# Swapping side chains on a minibinder for TsaE

Our target is TsaE, a tRNA threonylcarbamoyladenosine biosynthesis protein from Bacteroidota: MPRQAYICHEESGLLSVAKNILNTCNSVRIFALYGDLGAGKTTLVKDFCKALGVAEPVSSPTFSLINEYAFPGGWVYHFDFYRIKREEEAYDIGVDEYFDSDHYSFIEWPERIPSLLPPEAAEIHLTVLPDDSRRIELIY

Our starting point is a 71-residue minibinder: MTIVIVELTIFQLDNGGWQADAYLYLSGGKSEEDQENVAIFEKTKDKVIKAVLSYIKAWAKERGASKYEIV

Folding the sequences together gives this model.
């Protein structure tokens, strides 16, 4: 699988990373974001939404599991599975229908739903480096 | 002797920041660990150059290479 790494020393660089990923993965609609709490997953989702032209403020869905945003090209679905206790909860809200929709899905904490992730999902791995910069690895 | 070969492009972004694109590979290497594409983002040209050179040196050290060449 193709792999691309990004090193970003300032939060402002994440928009450039998001634009690069969308251009590199122009046929991909499902992005699974891996990383520890505070690694920058929600910030990167905000930058994806900005790059796509979402006009409204973007925040992580705390208890709702999913937030939906309109943009000129359709819909962006932002999932956060941090709080689910069983994979069944994601199945019950019909994540498979969202993933089959051909709209964008950005998934935080995808390790909570390993059997529900489609094989075509691109993986984004965020790591905080010792100098507080970010390594972002795209696997697609 | 194993060396790291680097294909490097550095350019300014529309927002005034800087990007370095590096393709790194070991001479004669064939595995996924023997090559990498990395993009590095910094606000200034001096910082992006410093960051990519530091990255190349660390990448080479992790793989036991004592030298690198930028082509």
């Amino acid at each position: 699988m193709p792999r691309q790494a990004y090193i970003c020393h300032e939060e402002s660089g994440l928009l450039s990373v998001a634009k690069n990923i969308l251009n590199t993965c122009n046929s991909v609609r499902i992005f699974a974001l891996y990383g520890d709490l505070g690694a920058g997953k929600t910030t990167l989702v905000k930058d994806f939404c900005k790059a796509l032209g979402v006009a409204e403020p973007v925040s992580s869905p705390t208890f709702s599991l999913i937030n939906e945003y309109a943009f000129p090209g359709g819909w962006v679905y932002h999932f956060d599975f941090y709080r689910i206790k069983r994979e069944e909860e994601a199945y019950d809200i019909g994540v498979d229908e969202y993933f089959d929709s051909d709209h964008y899905s950005f998934i935080e904490w995808p390790e909570r739903i390993p059997s529900l992730l489609p094989p075509e999902a691109a993986e984004i791995h965020l790591t905080v480096l010792p100098d507080d910069s970010r390594r972002i690895e795209l696997i697609y | 002797m194993t060396i790291v070969i680097v294909e490097l492009t550095i350019f300014q972004l529309d927002n005034g920041g800087w990007q370095a694109d590096a393709y790194l590979y070991l001479s004669g290497g064939k595995s996924e660990e023997d090559q990498e594409n990395v993009a590095i983002f910094e606000k200034t040209k001096d910082k992006v150059i410093k960051a990519v050179l530091s990255y190349i040196k660390a990448w080479a050290k992790e793989r036991g290479a004592s030298k690198y060449e930028i082509v």

The binder's third strand pairs with a target strand, through backbone hydrogen bonds to A5 and I7. Around this seam, the target offers Y6, the loop residues H9 and E10, S16 and V17 on a helix, and R135 on another strand.

Each trial alters the running best, initially the starting design. Every structure and change in binding we discuss is predicted, not measured.

## V38->Y and K43->N

Binder V38 rests on target A5, and K43 forms a salt bridge with target E10. Computationally, the variant binds far less well than the running best. It has no reliable pose, so we cannot tell whether added bulk or lost charge matters more.

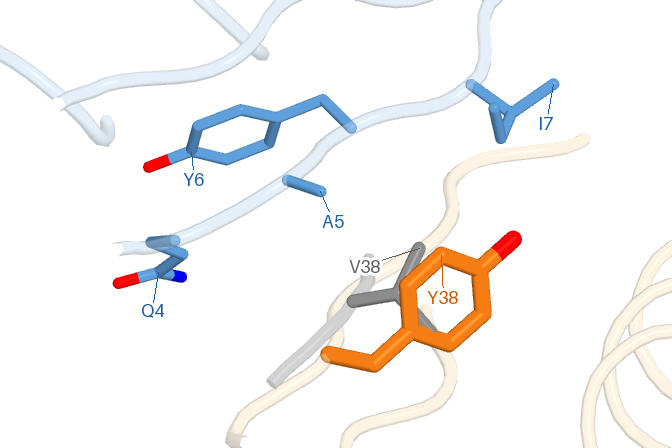
V38->Y near target A5 and I7, with old side chains gray, new ones orange and target residues blue. Here and below, any dashes link polar atoms that lie close in one sampled model; only those that persist from model to model count as bonds in the text.

## E36->T and F41->W

Binder E36 pairs with target R135, while F41 lies against target Y6, S16 and V17. The prediction classes this mutant as strongly affinity-reducing, and its placement is uncertain. Threonine cannot keep the salt bridge, and tryptophan may be too large.

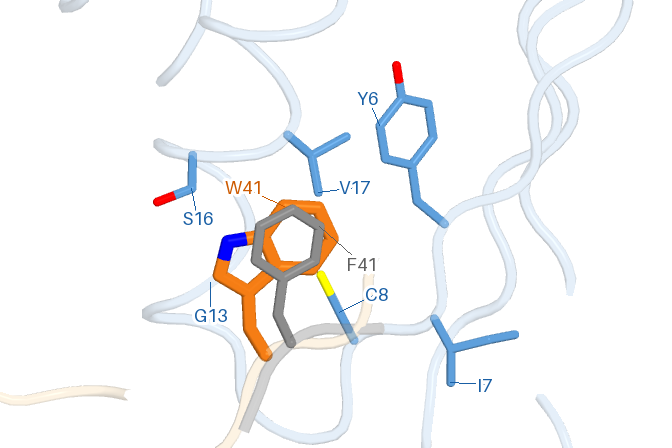
F41->W beside target Y6, S16 and V17.

## E36->Y and E42->I

Binder E36 again gives up its charge opposite target R135, and E42 hydrogen-bonds to target H9. This variant is predicted to bind more weakly than the running best. No dependable pose emerges, though losing both polar interactions could be the cost.

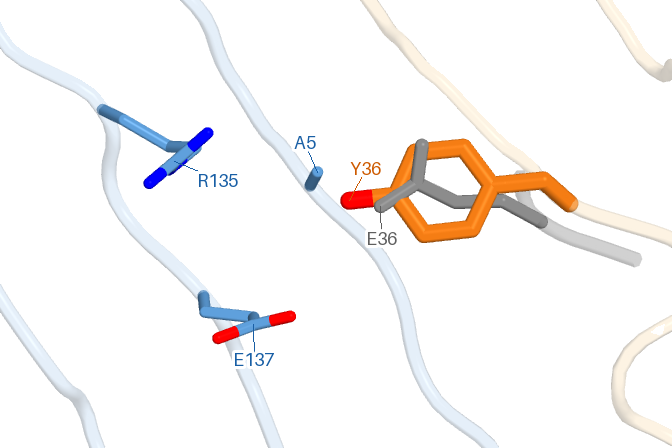
E36->Y near target A5, R135 and E137.

## I40->R and F41->Q

Binder I40 touches target I7, and F41 reaches the target helix. In the model, the variant compares very unfavorably with the running best. Its position is unresolved, but polar replacements plausibly suit these greasy contacts poorly.

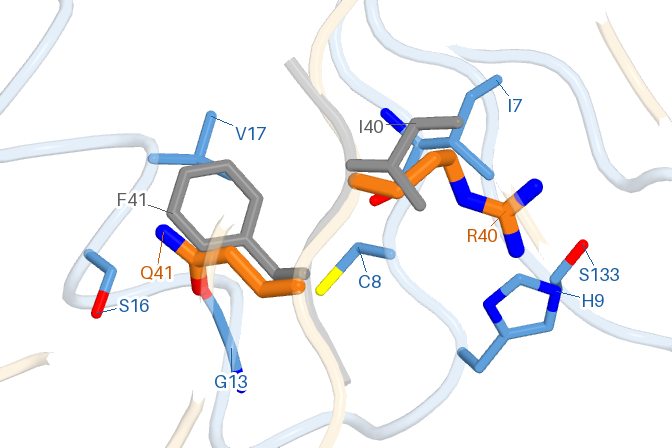
I40->R and F41->Q, laid onto the earlier design's pose, near target I7, S16 and V17.

## I40->L and Y55->M

Both binder residues touch target I7, and Y55, on the binder's helix, also hydrogen-bonds to target R135. The predicted classification is affinity-neutral, so the running best stays.

Leucine and methionine keep the I7 contact, and binder V38 joins them, while binder E36 comes near the like-charged target E137. Preserved packing may be enough here, even without the tyrosine's hydrogen bond.

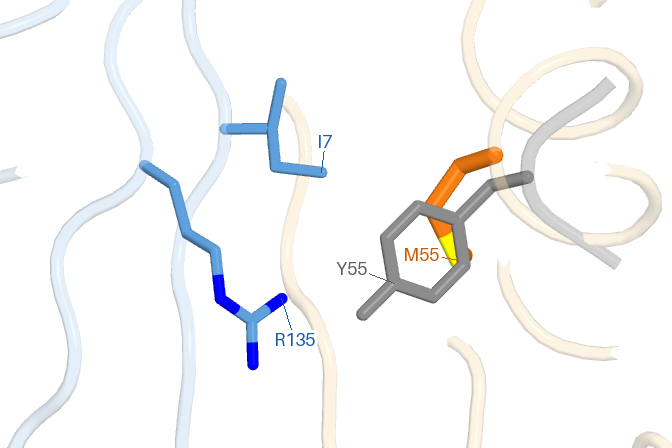
Y55->M beside target I7 and R135.

## E32->S and F41->W

Binder E32, in a loop, only grazes target M1, whereas F41 sits against S16 and V17. We expect much weaker binding than the running best. There is no trustworthy pose, but tryptophan has now fared badly with different partners, which casts suspicion on it.

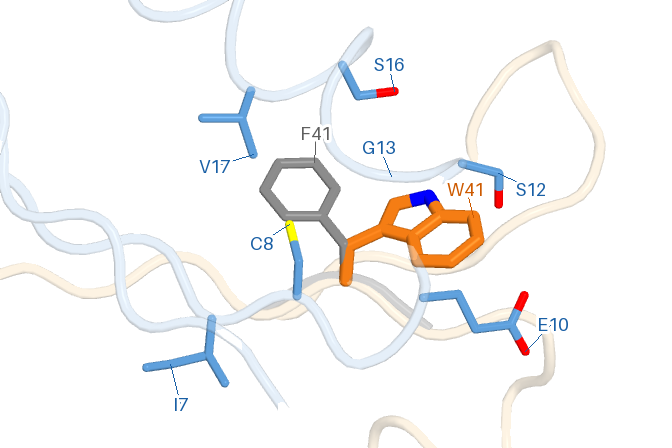
F41->W near target C8, S16 and V17.

## V38->A and F41->H

These binder residues cover target A5 and the target helix, respectively. Computed binding falls far below the running best, with no settled pose. Alanine offers less surface, and histidine is smaller and more polar than phenylalanine, so both may weaken packing.

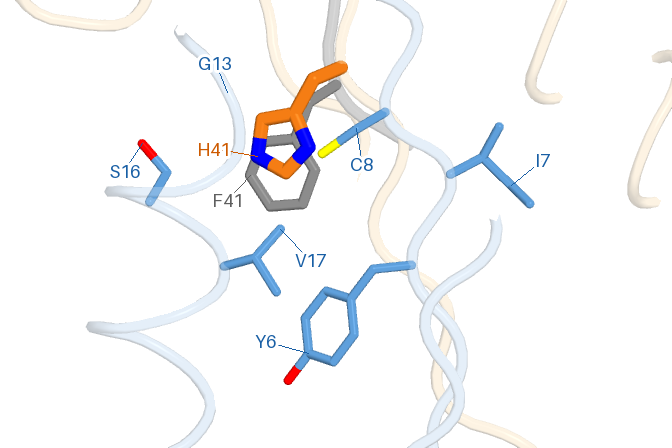
F41->H near target Y6, S16 and V17.

## E36->L and A39->K

Binder E36 holds the salt bridge to target R135, and A39 sits in the strand pairing, against target Y6. The mutant is predicted to be affinity-reducing. Without a convincing pose, we can only suspect the lost bridge or the new charge beside Y6.

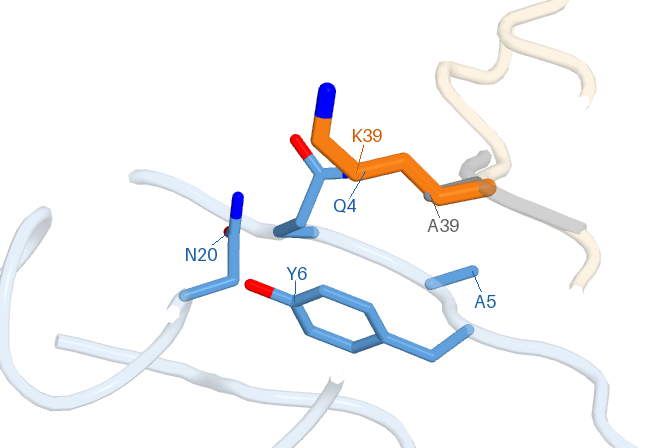
A39->K near target Q4, Y6 and N20.

## E42->T and K43->D

At the strand's end, binder E42 hydrogen-bonds to target H9, and K43 pairs with target E10. This variant is expected to bind far more strongly, and it becomes the running best.

T42 still touches H9. D43 makes a hydrogen bond involving backbone with E10, despite their like charges. Elsewhere on the binder, K47 takes over the salt bridge to E10, A51 meets H9, and F41 adds a backbone bond to H9. The shorter side chains may let the strands pair further, though we cannot credit either swap alone.

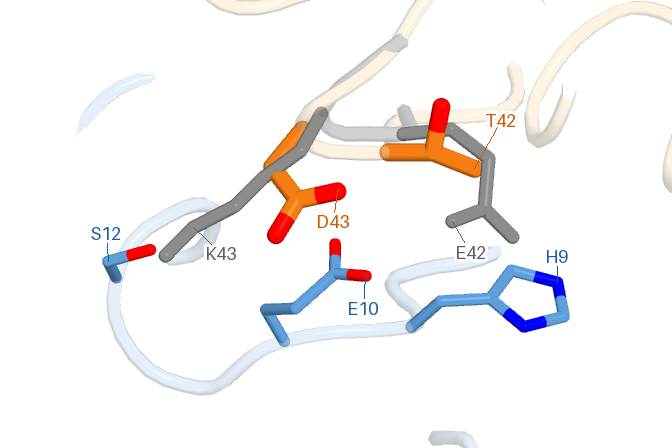
E42->T and K43->D beside target H9, E10 and S12.

## A39->H and K47->R

Binder A39 touches target Y6, and K47 now pairs with target E10. Computationally, this variant compares unfavorably with the running best.

H39 adds a hydrogen bond to target Q4, and R47 keeps the bridge, but binder D43 loses its hydrogen bond to E10. That loss may outweigh the gain.

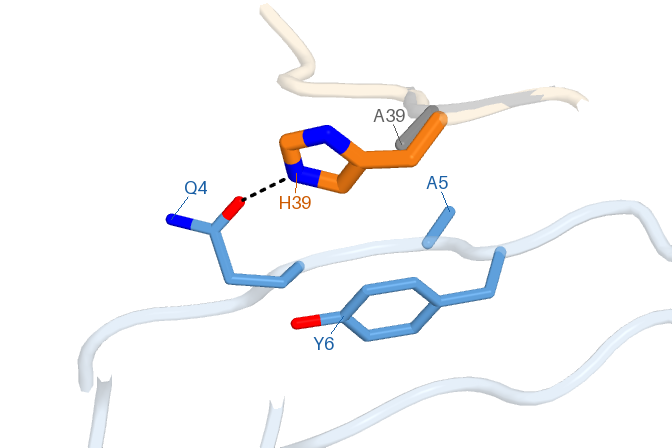
A39->H beside target Q4, A5 and Y6.

## A39->L and A65->V

Binder A39 leans on target Y6, while A65, in a loop, makes no lasting target contact. The prediction is affinity-enhancing, and we carry both swaps forward.

L39 has the same partners as alanine, and V65 stays off the interface. Leucine may cover the tyrosine ring more fully, but the contacts alone do not explain the gain.

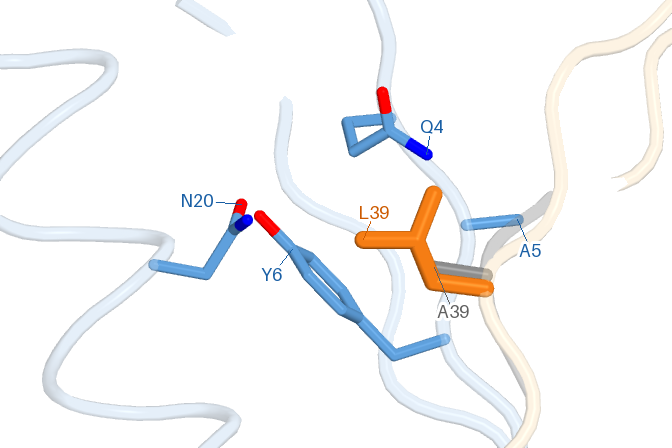
A39->L near target Q4, Y6 and N20.

## L13->F and F41->V

Binder L13 brushes target S16, and F41 now nestles against target C8, S16 and V17. We expect binding far weaker than the running best.

F13 settles onto S16. V41 keeps its backbone bonds but trades the ring's packing partners for target G13. Valine is probably too short to fill this space.

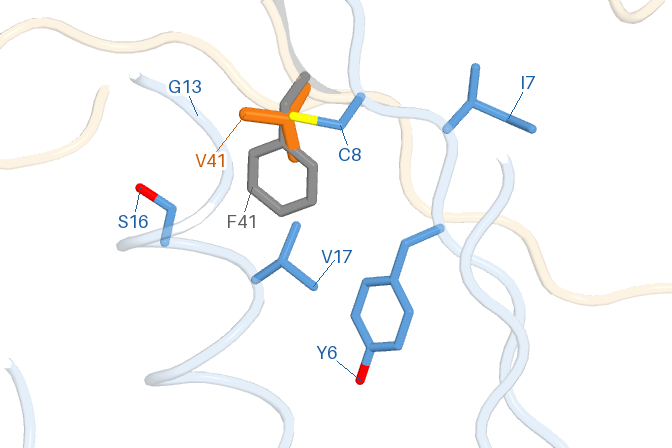
F41->V near target C8, G13, S16 and V17.

## V38->A and L39->R

These binder neighbors rest on target A5 and Y6, respectively. Modelled binding is poorer than for the running best.

R39 keeps Y6, reaches target Q4 and hydrogen-bonds to target N20, but A38 scarcely reaches the target. The new polar contact apparently cannot offset thinner packing or the cost of confining arginine.

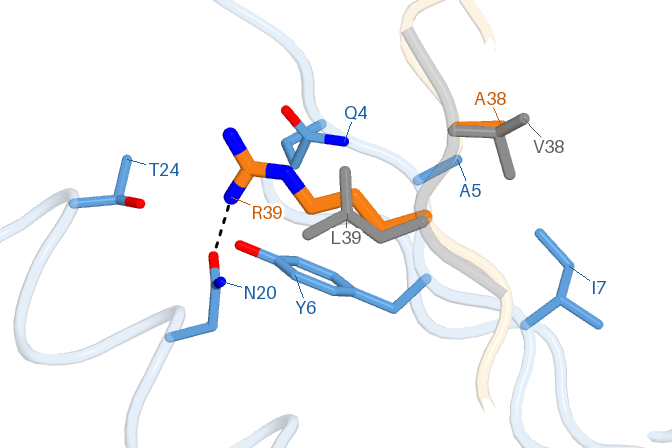
V38->A and L39->R near target A5, Y6 and N20.

## K47->R and Y55->R

Binder K47 pairs with target E10, and Y55 contacts target I7 and R135. This mutant is computed to be affinity-reducing.

R47 keeps the bridge and R55 still touches I7, but R55 brings positive charge close to R135. Repulsion is a likely contributor.

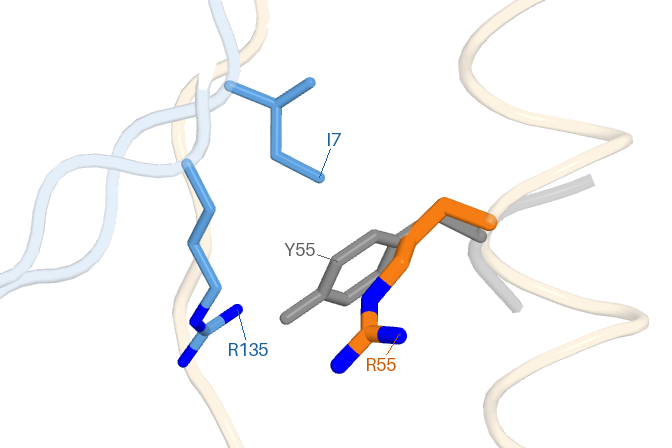
Y55->R beside target I7 and R135.

## N37->T and F41->I

Binder N37 makes backbone-mediated hydrogen bonds with target Q4 and A5, and F41 fills the space by C8, S16 and V17. The variant is predicted to bind more weakly than the running best.

T37 loses those bonds, and I41 retains its backbone pairing but none of the packing. Either loss could explain the decline.

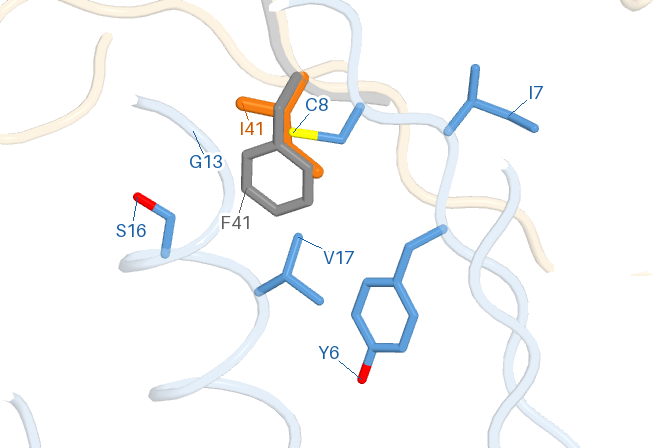
F41->I near target C8, S16 and V17.

## L13->F and L39->I

Binder L13 skims target S16, and L39 lies on target Y6. Computationally, the pair binds less well than the running best.

F13 makes only glancing contact, while I39 keeps Y6 and adds target Q4. Side-chain shape may matter, but the contacts give no clear reason.

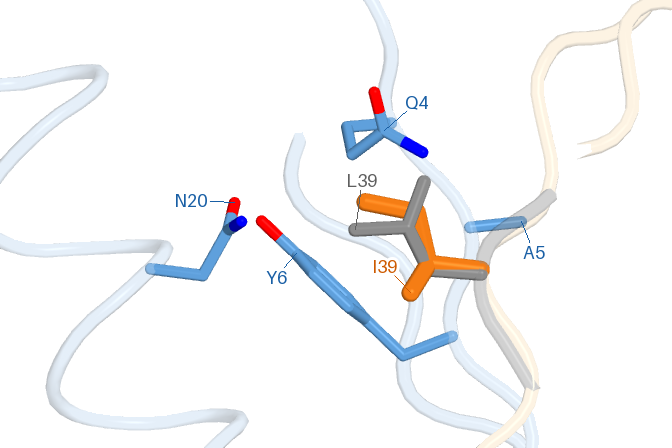
L39->I near target Q4, Y6 and N20.

## Y55->H and K67->E

Binder Y55 touches target I7 and hydrogen-bonds to R135, while K67, on the fourth strand, has no persistent target contact. The predicted class is affinity-enhancing, and this becomes the running best.

H55 keeps I7 but drops the hydrogen bond, and binder V38 now also contacts target Y6 and I7. The smaller ring may let the strand seat more closely, although an indirect effect of E67 remains possible.

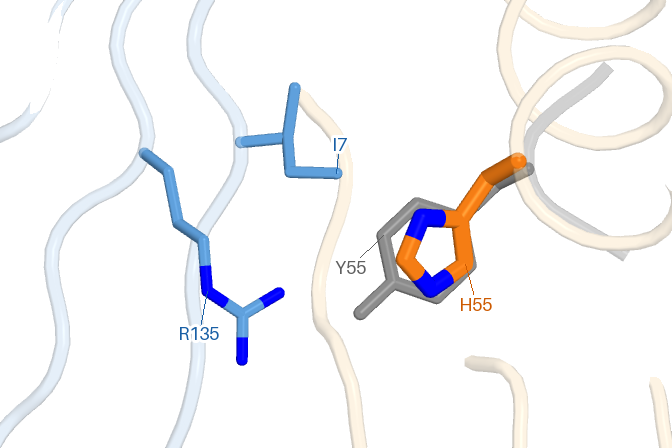
Y55->H beside target I7 and R135.

## F41->M and K47->R

Binder F41 sits against target C8, S16 and V17, and K47 bridges to target E10. We expect much weaker binding than the running best.

M41 touches Y6 and V17, leaving C8 and S16. R47 keeps the bridge, but binder D43 again loses its hydrogen bond to E10. A flexible chain may be a poor substitute for the flat ring, though arginine could share the blame.

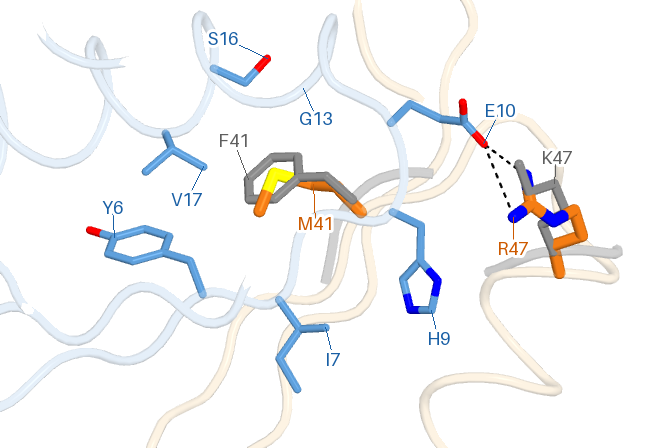
F41->M and K47->R near target Y6, E10 and V17.

## What this target wants

The overall best carries A39->L, E42->T, K43->D, Y55->H, A65->V and K67->E. It has a confidently modelled interface and is predicted to bind far better than the start.

Here is its sequence: MTIVIVELTIFQLDNGGWQADAYLYLSGGKSEEDQENVLIFTDTKDKVIKAVLSHIKAWAKERGVSEYEIV

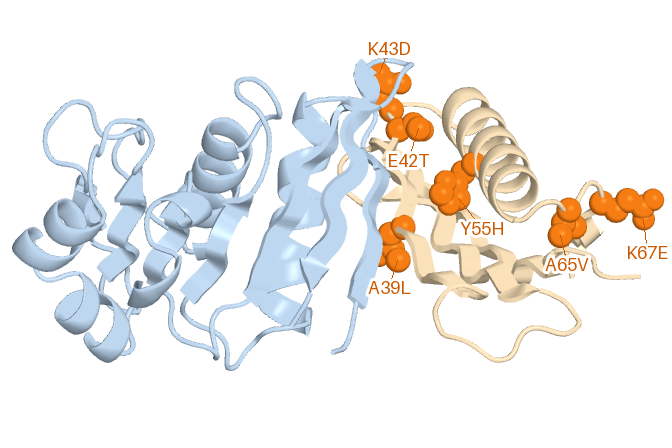
The final complex, with the target pale blue, the binder pale orange and side chains changed from the start as orange spheres.

The predictions favor a binder strand paired with target A5, I7 and H9 through the backbones of N37, L39 and F41. Along it, they favor hydrophobic side chains: valine at 38, leucine at 39 over target Y6, and isoleucine or perhaps leucine at 40 against target I7. Above all, they favor phenylalanine at binder position 41, against target C8, S16 and V17. Every variant replacing it fares worse, though always with a second swap.

By the target's H9 and E10 loop, the preferred binder combination is short, polar T42 and D43, with K47 supplying the salt bridge. Near target R135, the models favor keeping binder E36 and placing histidine at 55 against target I7.

On this evidence, avoid positive charge at binder positions 39, 40 and 55, shrinking V38, and arginine at 47, remembering that each was tested only in a pair. An extra hydrogen bond alone does not guarantee better predicted binding when the strand pairing or its packing suffers.